# Editing a nanobody against the Streptococcus arginine repressor

Target, the arginine repressor: MRHSNADKDQRQALIRALIQGQPVRGQKEIRDYLEAQGILATQATVSRDLKEMGVLKGPDAAYQFQASAKKSPILELAVQNQMISLRVVPGQALLLKREIWARFSKDLFSILSDDDTVLLILKKGVEPSLLKHSLEKW

Starting nanobody: ELQLVESGGGLVQAGGSLTVSCAASGFTLVLLLEHWSRQAPGKERELVATISSGGSTYYADTVKGRFTISRDNAKNTLYLQMNSLKPEDTAMYYCARFFLGGGLIDYWGQGTQVTVSG

Backbone model:
Amino acid sequence: MRHSNADKDQRQALIRALIQGQPVRGQKEIRDYLEAQGILATQATVSRDLKEMGVLKGPDAAYQFQASAKKSPILELAVQNQMISLRVVPGQALLLKREIWARFSKDLFSILSDDDTVLLILKKGVEPSLLKHSLEKW
Amino acid sequence: ELQLVESGGGLVQAGGSLTVSCAASGFTLVLLLEHWSRQAPGKERELVATISSGGSTYYADTVKGRFTISRDNAKNTLYLQMNSLKPEDTAMYYCARFFLGGGLIDYWGQGTQVTVSG
Repeated sequence: MRHSNADKDQRQALIRALIQGQPVRGQKEIRDYLEAQGILATQATVSRDLKEMGVLKGPDAAYQFQASAKKSPILELAVQNQMISLRVVPGQALLLKREIWARFSKDLFSILSDDDTVLLILKKGVEPSLLKHSLEKW
Repeated sequence: ELQLVESGGGLVQAGGSLTVSCAASGFTLVLLLEHWSRQAPGKERELVATISSGGSTYYADTVKGRFTISRDNAKNTLYLQMNSLKPEDTAMYYCARFFLGGGLIDYWGQGTQVTVSG
């Protein structure tokens, strides 16, 4: 597996920009838009992206984002110096750790977890508030 | 608190040039993508241009060759340089910035009006 979540995050951000920037009524427009930027995505990949993003067709047949119902597994967050400690729903810390690493690895010296805790150790010079805000909105 | 403030709009004659900007204030999140979109009265929104955190750009066919999106990271400001303006470019121009959090997080500006006469 050579693809990273960063590639998926970038593709989904591009799709969001298109859908929010103009009415989009078919996946062909999305695939053409992505292809123009050098991103080849199958119809199945785009369909999966739209599902993951909570995108459905609205009354005018244009794609729209539905209100998010996904609940964050983060119960508590504390920052001390270059460390961020997360208390997590038991059993969900490993998945959260992997998601955080996939998105923020350039900012992290290390990331550790047990069953209900994830500890982020930030690289020197990284402002903790950058990640804190992202995590609070996880 | 993160805020996006557009500026630089105004009245300009056809054929002229204008730069609109979008300055972010407050602390920064992990940036993924920025864009400009526009909407004229009675018309649907149009995605005008995007720029990724890595610098890759996209332009709508209606503005390609005339508009340039750019970012000044030191000033945390997004720009749209608009050349060879046409009356059809008259619209409210909105900036948006997309960040990573638990999912994609988006912030939008309030818009800046560009009016092209003639």

The site centres on a target helix running through D9, A13, R16, A17 and Q20, and on the loop beyond it. The nanobody's CDR1 and CDR3 loops lay mostly hydrophobic side chains on this helix, and binder D106 forms a salt bridge with target R16. Binder framework residues E46 and L47 pair their backbone with that of target G21, while CDR2 residue Y58 rests against target Y33 and Q37.

Numbering is sequential along each chain rather than by an antibody scheme, and every edit is in the binder. All structures and binding effects here are computed rather than measured, and they may be mistaken.

## 1. V30R+S53D+I105Y

V30R+S53D+I105Y improves predicted affinity over the starting design. In CDR3, I105 only grazes target K137, whereas the larger Y105 lies against target K71 and V89. Binder position 30 has no lasting contact before or after, and position 53 just brushes target Q10. The pose shifts, bringing binder Y58 onto target A36 and binder L104 onto target Q12, at the cost of some packing on target A13 and A17. No single edit can take the credit, and all three carry forward as the current lead.

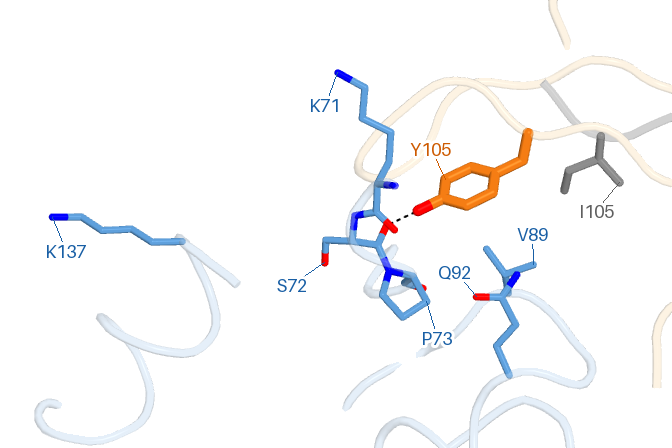
I105Y, with the old side chain gray, the new one orange, and target residues including K71, V89 and K137 blue. The close-ups each come from a single predicted structure, whose polar contacts are dashed; the text follows the consensus of the predictions, so the two can differ.

## 2. G103E+Y105M+D106I

Following G103E+Y105M+D106I, the complex is predicted to be far less stable. In the current lead, D106 pairs with target R16 and hydrogen bonds to target Q20, and isoleucine can do neither. The mutant also removes the Y105 ring and places an acid where binder G103 skims target S72. It has no reliable modelled pose, so any explanation rests on the old contacts.

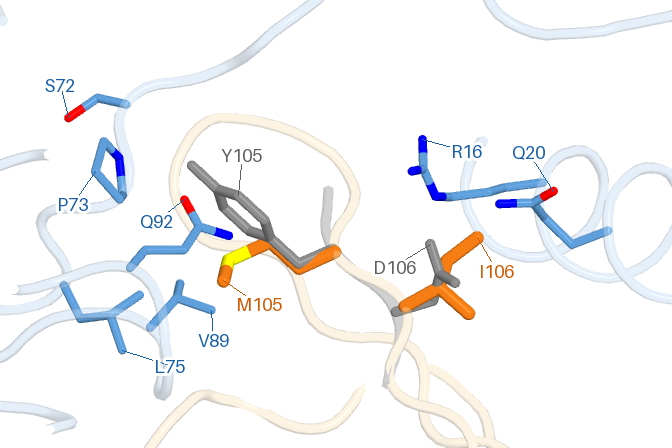
Y105M and D106I laid onto the current lead's pose, near target R16, Q20 and V89.

## 3. D53S

The computed verdict on D53S is strongly detrimental. Either side chain at this CDR2 position makes only glancing contact with target Q10. The pose shifts and binder H35 regains target A17, but these contacts do not explain the drop. The current lead keeps D53.

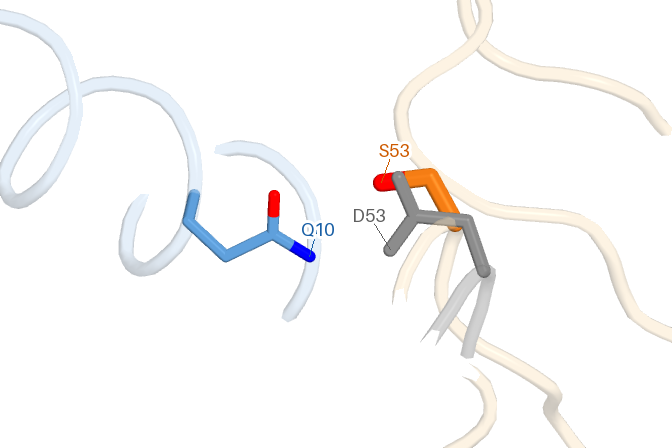
D53S beside target Q10.

## 4. Y58D+L104T+Y105F

Given Y58D+L104T+Y105F, the mutant is expected to fall far short of the current lead. Before the edits, binder Y58 covers target Y33, A36 and Q37, and binder L104 meets target Q12 and A13. Aspartate and threonine are smaller and more polar, so they probably fill these sites poorly, while F105 keeps its ring but lacks the hydroxyl. No dependable pose emerges to show the new contacts.

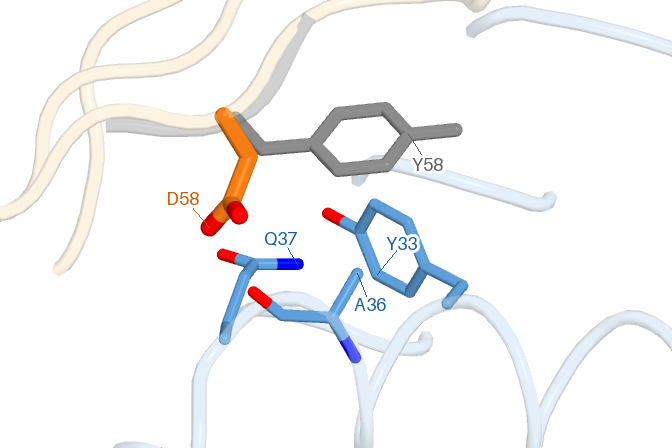
Y58D laid onto the current lead's pose, with target Y33, A36 and Q37.

## 5. T57Q+Y105N+D106R

With T57Q+Y105N+D106R, the binder's modelled hold is much looser. D106R puts a positive charge where the current lead pairs with target R16, plausibly turning attraction into repulsion. Y105N removes the ring beside target K71 and V89, and binder T57 has no persistent contact to lose. The mutant's placement is too uncertain to check this reading.

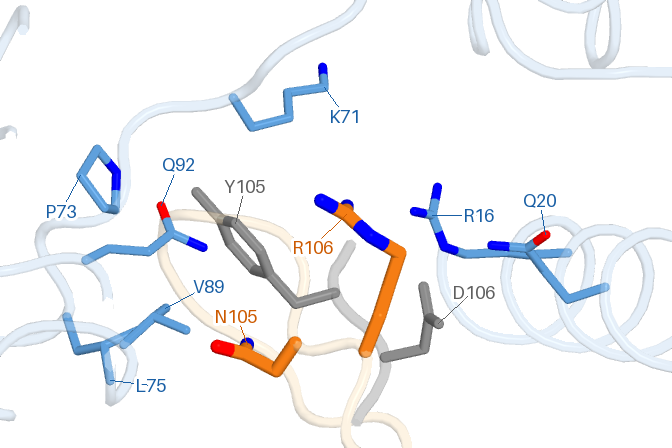
D106R and Y105N laid onto the current lead's pose, near target R16, Q20, K71 and V89.

## 6. D53S+Y58N+Y105I

Once D53S+Y58N+Y105I is in the sequence, predicted affinity is far lower. The binder gives up two aromatic rings, one against target Y33, A36 and Q37 and one against target K71 and V89, and it settles into no trustworthy pose. D53S alone is already costly in this background, so the tyrosines' share of the loss is unknown.

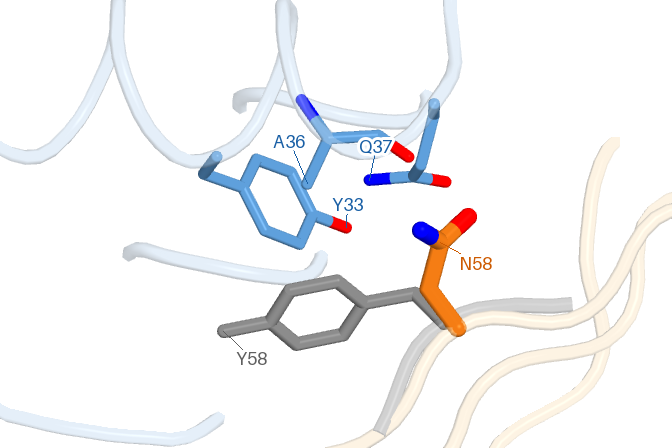
Y58N laid onto the current lead's pose, with target Y33, A36 and Q37.

## 7. Y58N+L100A+Y105I

Y58N+L100A+Y105I brings a steep decline in predicted affinity. The nanobody adopts a different pose: position 58 leaves the target Y33 patch for target F109, position 100 leaves target D9 for target D114, and I105 finds no regular partner. Shrinking three packing side chains may leave too little to hold the original arrangement. New contacts need not mean a better interface.

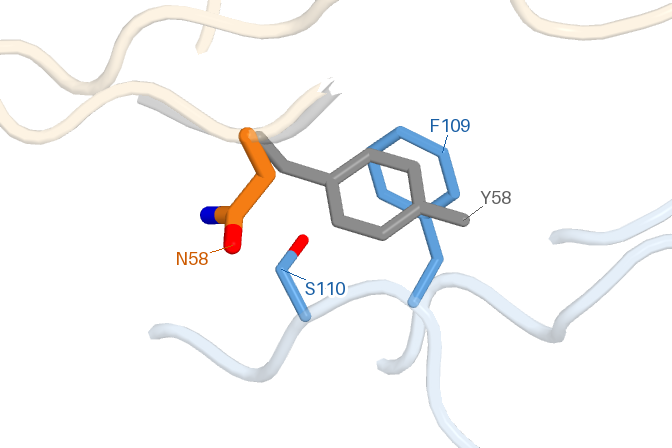
Y58N with target F109 and S110, the old binder laid onto the new pose.

## 8. G101I+G102S+Y105M

Following G101I+G102S+Y105M, the modelled complex is much less stable. The two CDR3 glycines scarcely reach the target, whereas I101 meets target A102, and S102 touches target L95 and hydrogen bonds to target E99. However, M105 keeps none of the tyrosine's packing, and in the shifted pose binder L32 loses a backbone hydrogen bond to target Q10. These losses, or a changed loop shape, may outweigh the gains.

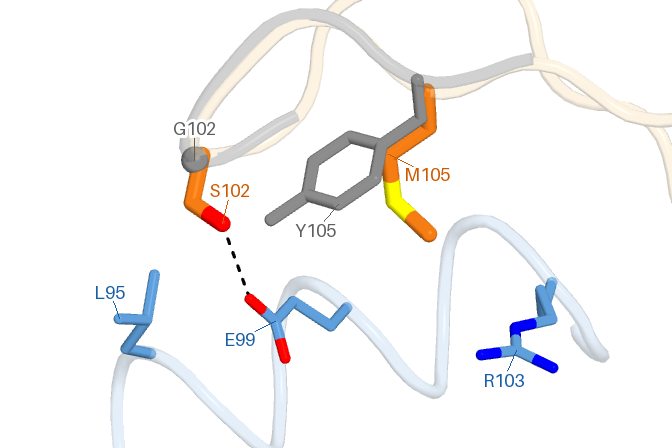
G102S and Y105M with target L95, E99 and R103, the old binder laid onto the new pose.

## 9. F98I

The computed verdict on F98I is beneficial. At the base of CDR3, F98 contacts target R16 and A17, and isoleucine keeps both while adding target A13. The pose shifts so that binder H35 and L47 also reach target A17, though binder Y58 lets go of target A36. A compact branched side chain probably lets the nanobody sit closer to this alanine-bearing helix face. The gain belongs to this one edit, which joins the current lead.

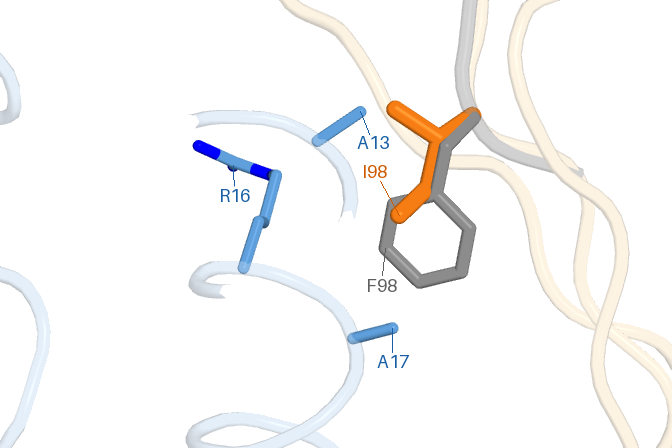
F98I with target A13, R16 and A17, the old binder laid onto the new pose.

## 10. Y58R+G102L+D106L

Given Y58R+G102L+D106L, binding is expected to be far weaker than the current lead's. Leucine at binder position 106 cannot form the salt bridge to target R16, and a flexible, charged arginine replaces the ring against target Y33 and Q37. G102L adds bulk near target A102 and R103. Any of these could contribute, and the mutant cannot be placed with confidence.

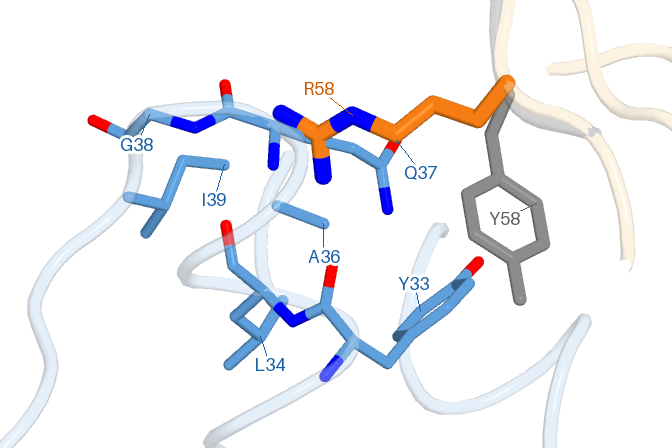
Y58R laid onto the current lead's pose, near target Y33, A36 and Q37.

## 11. L29F+Y58N+L104I

With L29F+Y58N+L104I, the predicted hold on the target is much looser. CDR1 position 29 loses target L130, and the nanobody binds in another pose. Binder N58 goes to target F109 and S110, while position 104 abandons target Q12 and A13 for target M83, S85 and L119. Mutant 7 also carries Y58N and also relocates, which suggests that the tyrosine helps fix the pose.

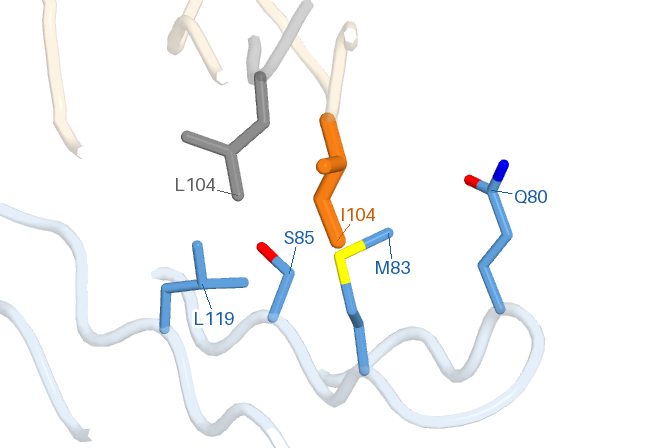
L104I with target M83, S85 and L119, the old binder laid onto the new pose.

## 12. L32N+I98N+Y107Q

Once L32N+I98N+Y107Q is in place, computed affinity is far lower. Binder position 32 retains target A13 but loses target D9 and Q10. Binder N98 stays on target R16 and hydrogen bonds to target Q20, yet leaves both helix alanines, and binder position 107 loses target H133. The shifted pose adds contacts elsewhere, but new hydrogen bonds apparently do not repay the lost hydrophobic packing.

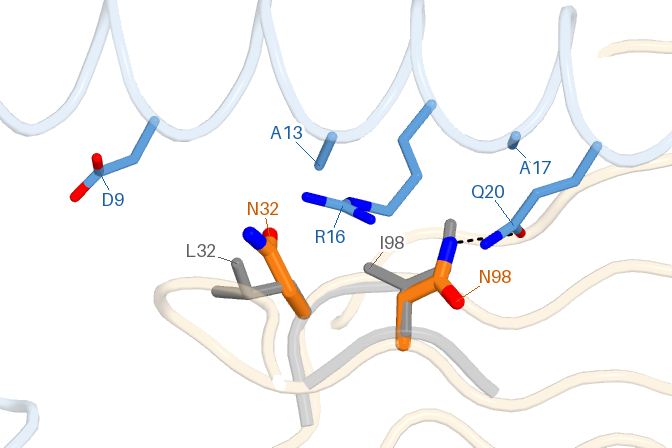
I98N and L32N with target D9, A13, R16, A17 and Q20, the old binder laid onto the new pose.

## 13. D53S

D53S, now made alongside I98, gives no real departure from the current lead's predicted affinity. Both side chains again only brush target Q10. The same edit is very costly in mutant 3, which has F98, so its effect depends on the background in a way the contacts do not explain. D53 stays.

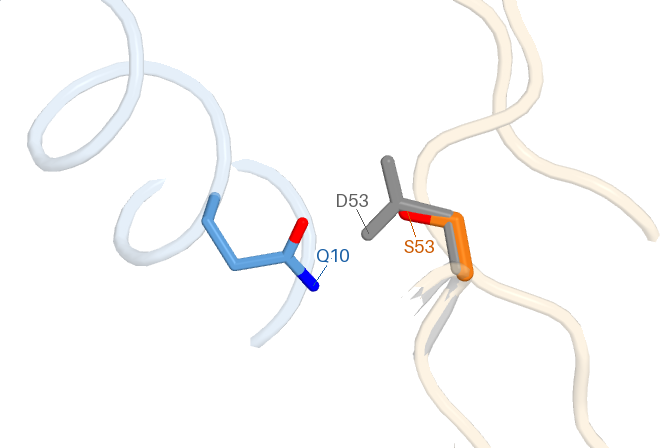
D53S beside target Q10, the old binder laid onto the new pose.

## 14. L29G+L104I+Y105I

Following L29G+L104I+Y105I, the complex is predicted to be about equally stable. Binder position 29 loses target L130, and position 105 loses target R103, its partner in the current lead. Binder I104 keeps target Q12 and trades target A13 for D9, while framework R45 gains contacts with target I19 and Q22. The losses may be minor or offset by the gains. That L104I is tolerated here casts further suspicion on Y58N in mutant 11. The current lead is unchanged.

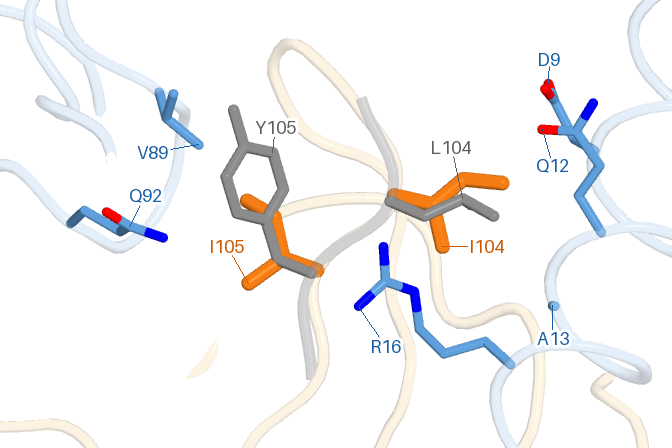
L104I and Y105I near target D9, Q12, A13 and V89, the old binder laid onto the new pose.

## 15. H35M+G101Q+G102D

The computed verdict on H35M+G101Q+G102D is beneficial. Where the CDR3 glycines hardly engage the target, Q101 hydrogen bonds to target D107 and rests on target L130, and D102 lies against target R103 and F104, forming a salt bridge with the arginine. In CDR1, M35 keeps the histidine's contact with target A17. Binder S37 and R45 gain hydrogen bonds to the target backbone, while binder L33 and L47 lose some helix packing. Polar side chains matched to their neighbours plausibly help, though no edit is isolated. All three carry forward.

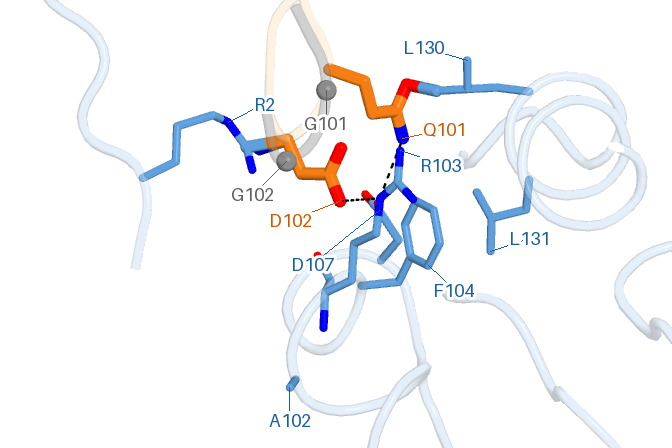
G101Q and G102D with target R103, F104, D107 and L130.

## The resulting design

Mutant 15 is the best overall and is predicted to bind far better than the start, from which it differs by V30R+H35M+S53D+F98I+G101Q+G102D+I105Y. Its interface is modelled with confidence.

Final sequence: ELQLVESGGGLVQAGGSLTVSCAASGFTLRLLLEMWSRQAPGKERELVATISDGGSTYYADTVKGRFTISRDNAKNTLYLQMNSLKPEDTAMYYCARIFLQDGLYDYWGQGTQVTVSG

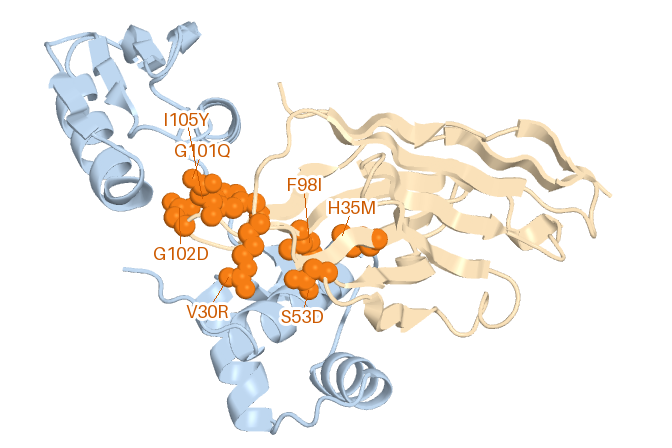
The whole final complex, with the target pale blue, the binder pale orange and the side chains that differ from the start as orange spheres.

## What this target wants from a binder

The predictions favor hydrophobic cover over target A13, L14 and A17, supplied by binder positions 32, 33, 35, 98 and 104. The clearest evidence is at 98, where isoleucine outperforms phenylalanine.

Around that core, they favor acids facing the target's arginines: binder D106 with target R16, binder D102 with target R103, and the unedited binder E44 with target R25. They also favor tyrosine at binder 58 and a hydrogen-bonding side chain at 101, although the evidence at 58, 101, 102 and 106 comes from combined edits. Binder framework residues 45 to 47, never varied, grip the target backbone around G21.

The changes to avoid, by these predictions, are replacing the ring at binder 58 with a polar or charged side chain, removing the acid at 106, and making the hydrophobic core polar. Binder positions 53 and 105 appear more forgiving once I98 is present, so an edit there needs judging in the sequence that will carry it.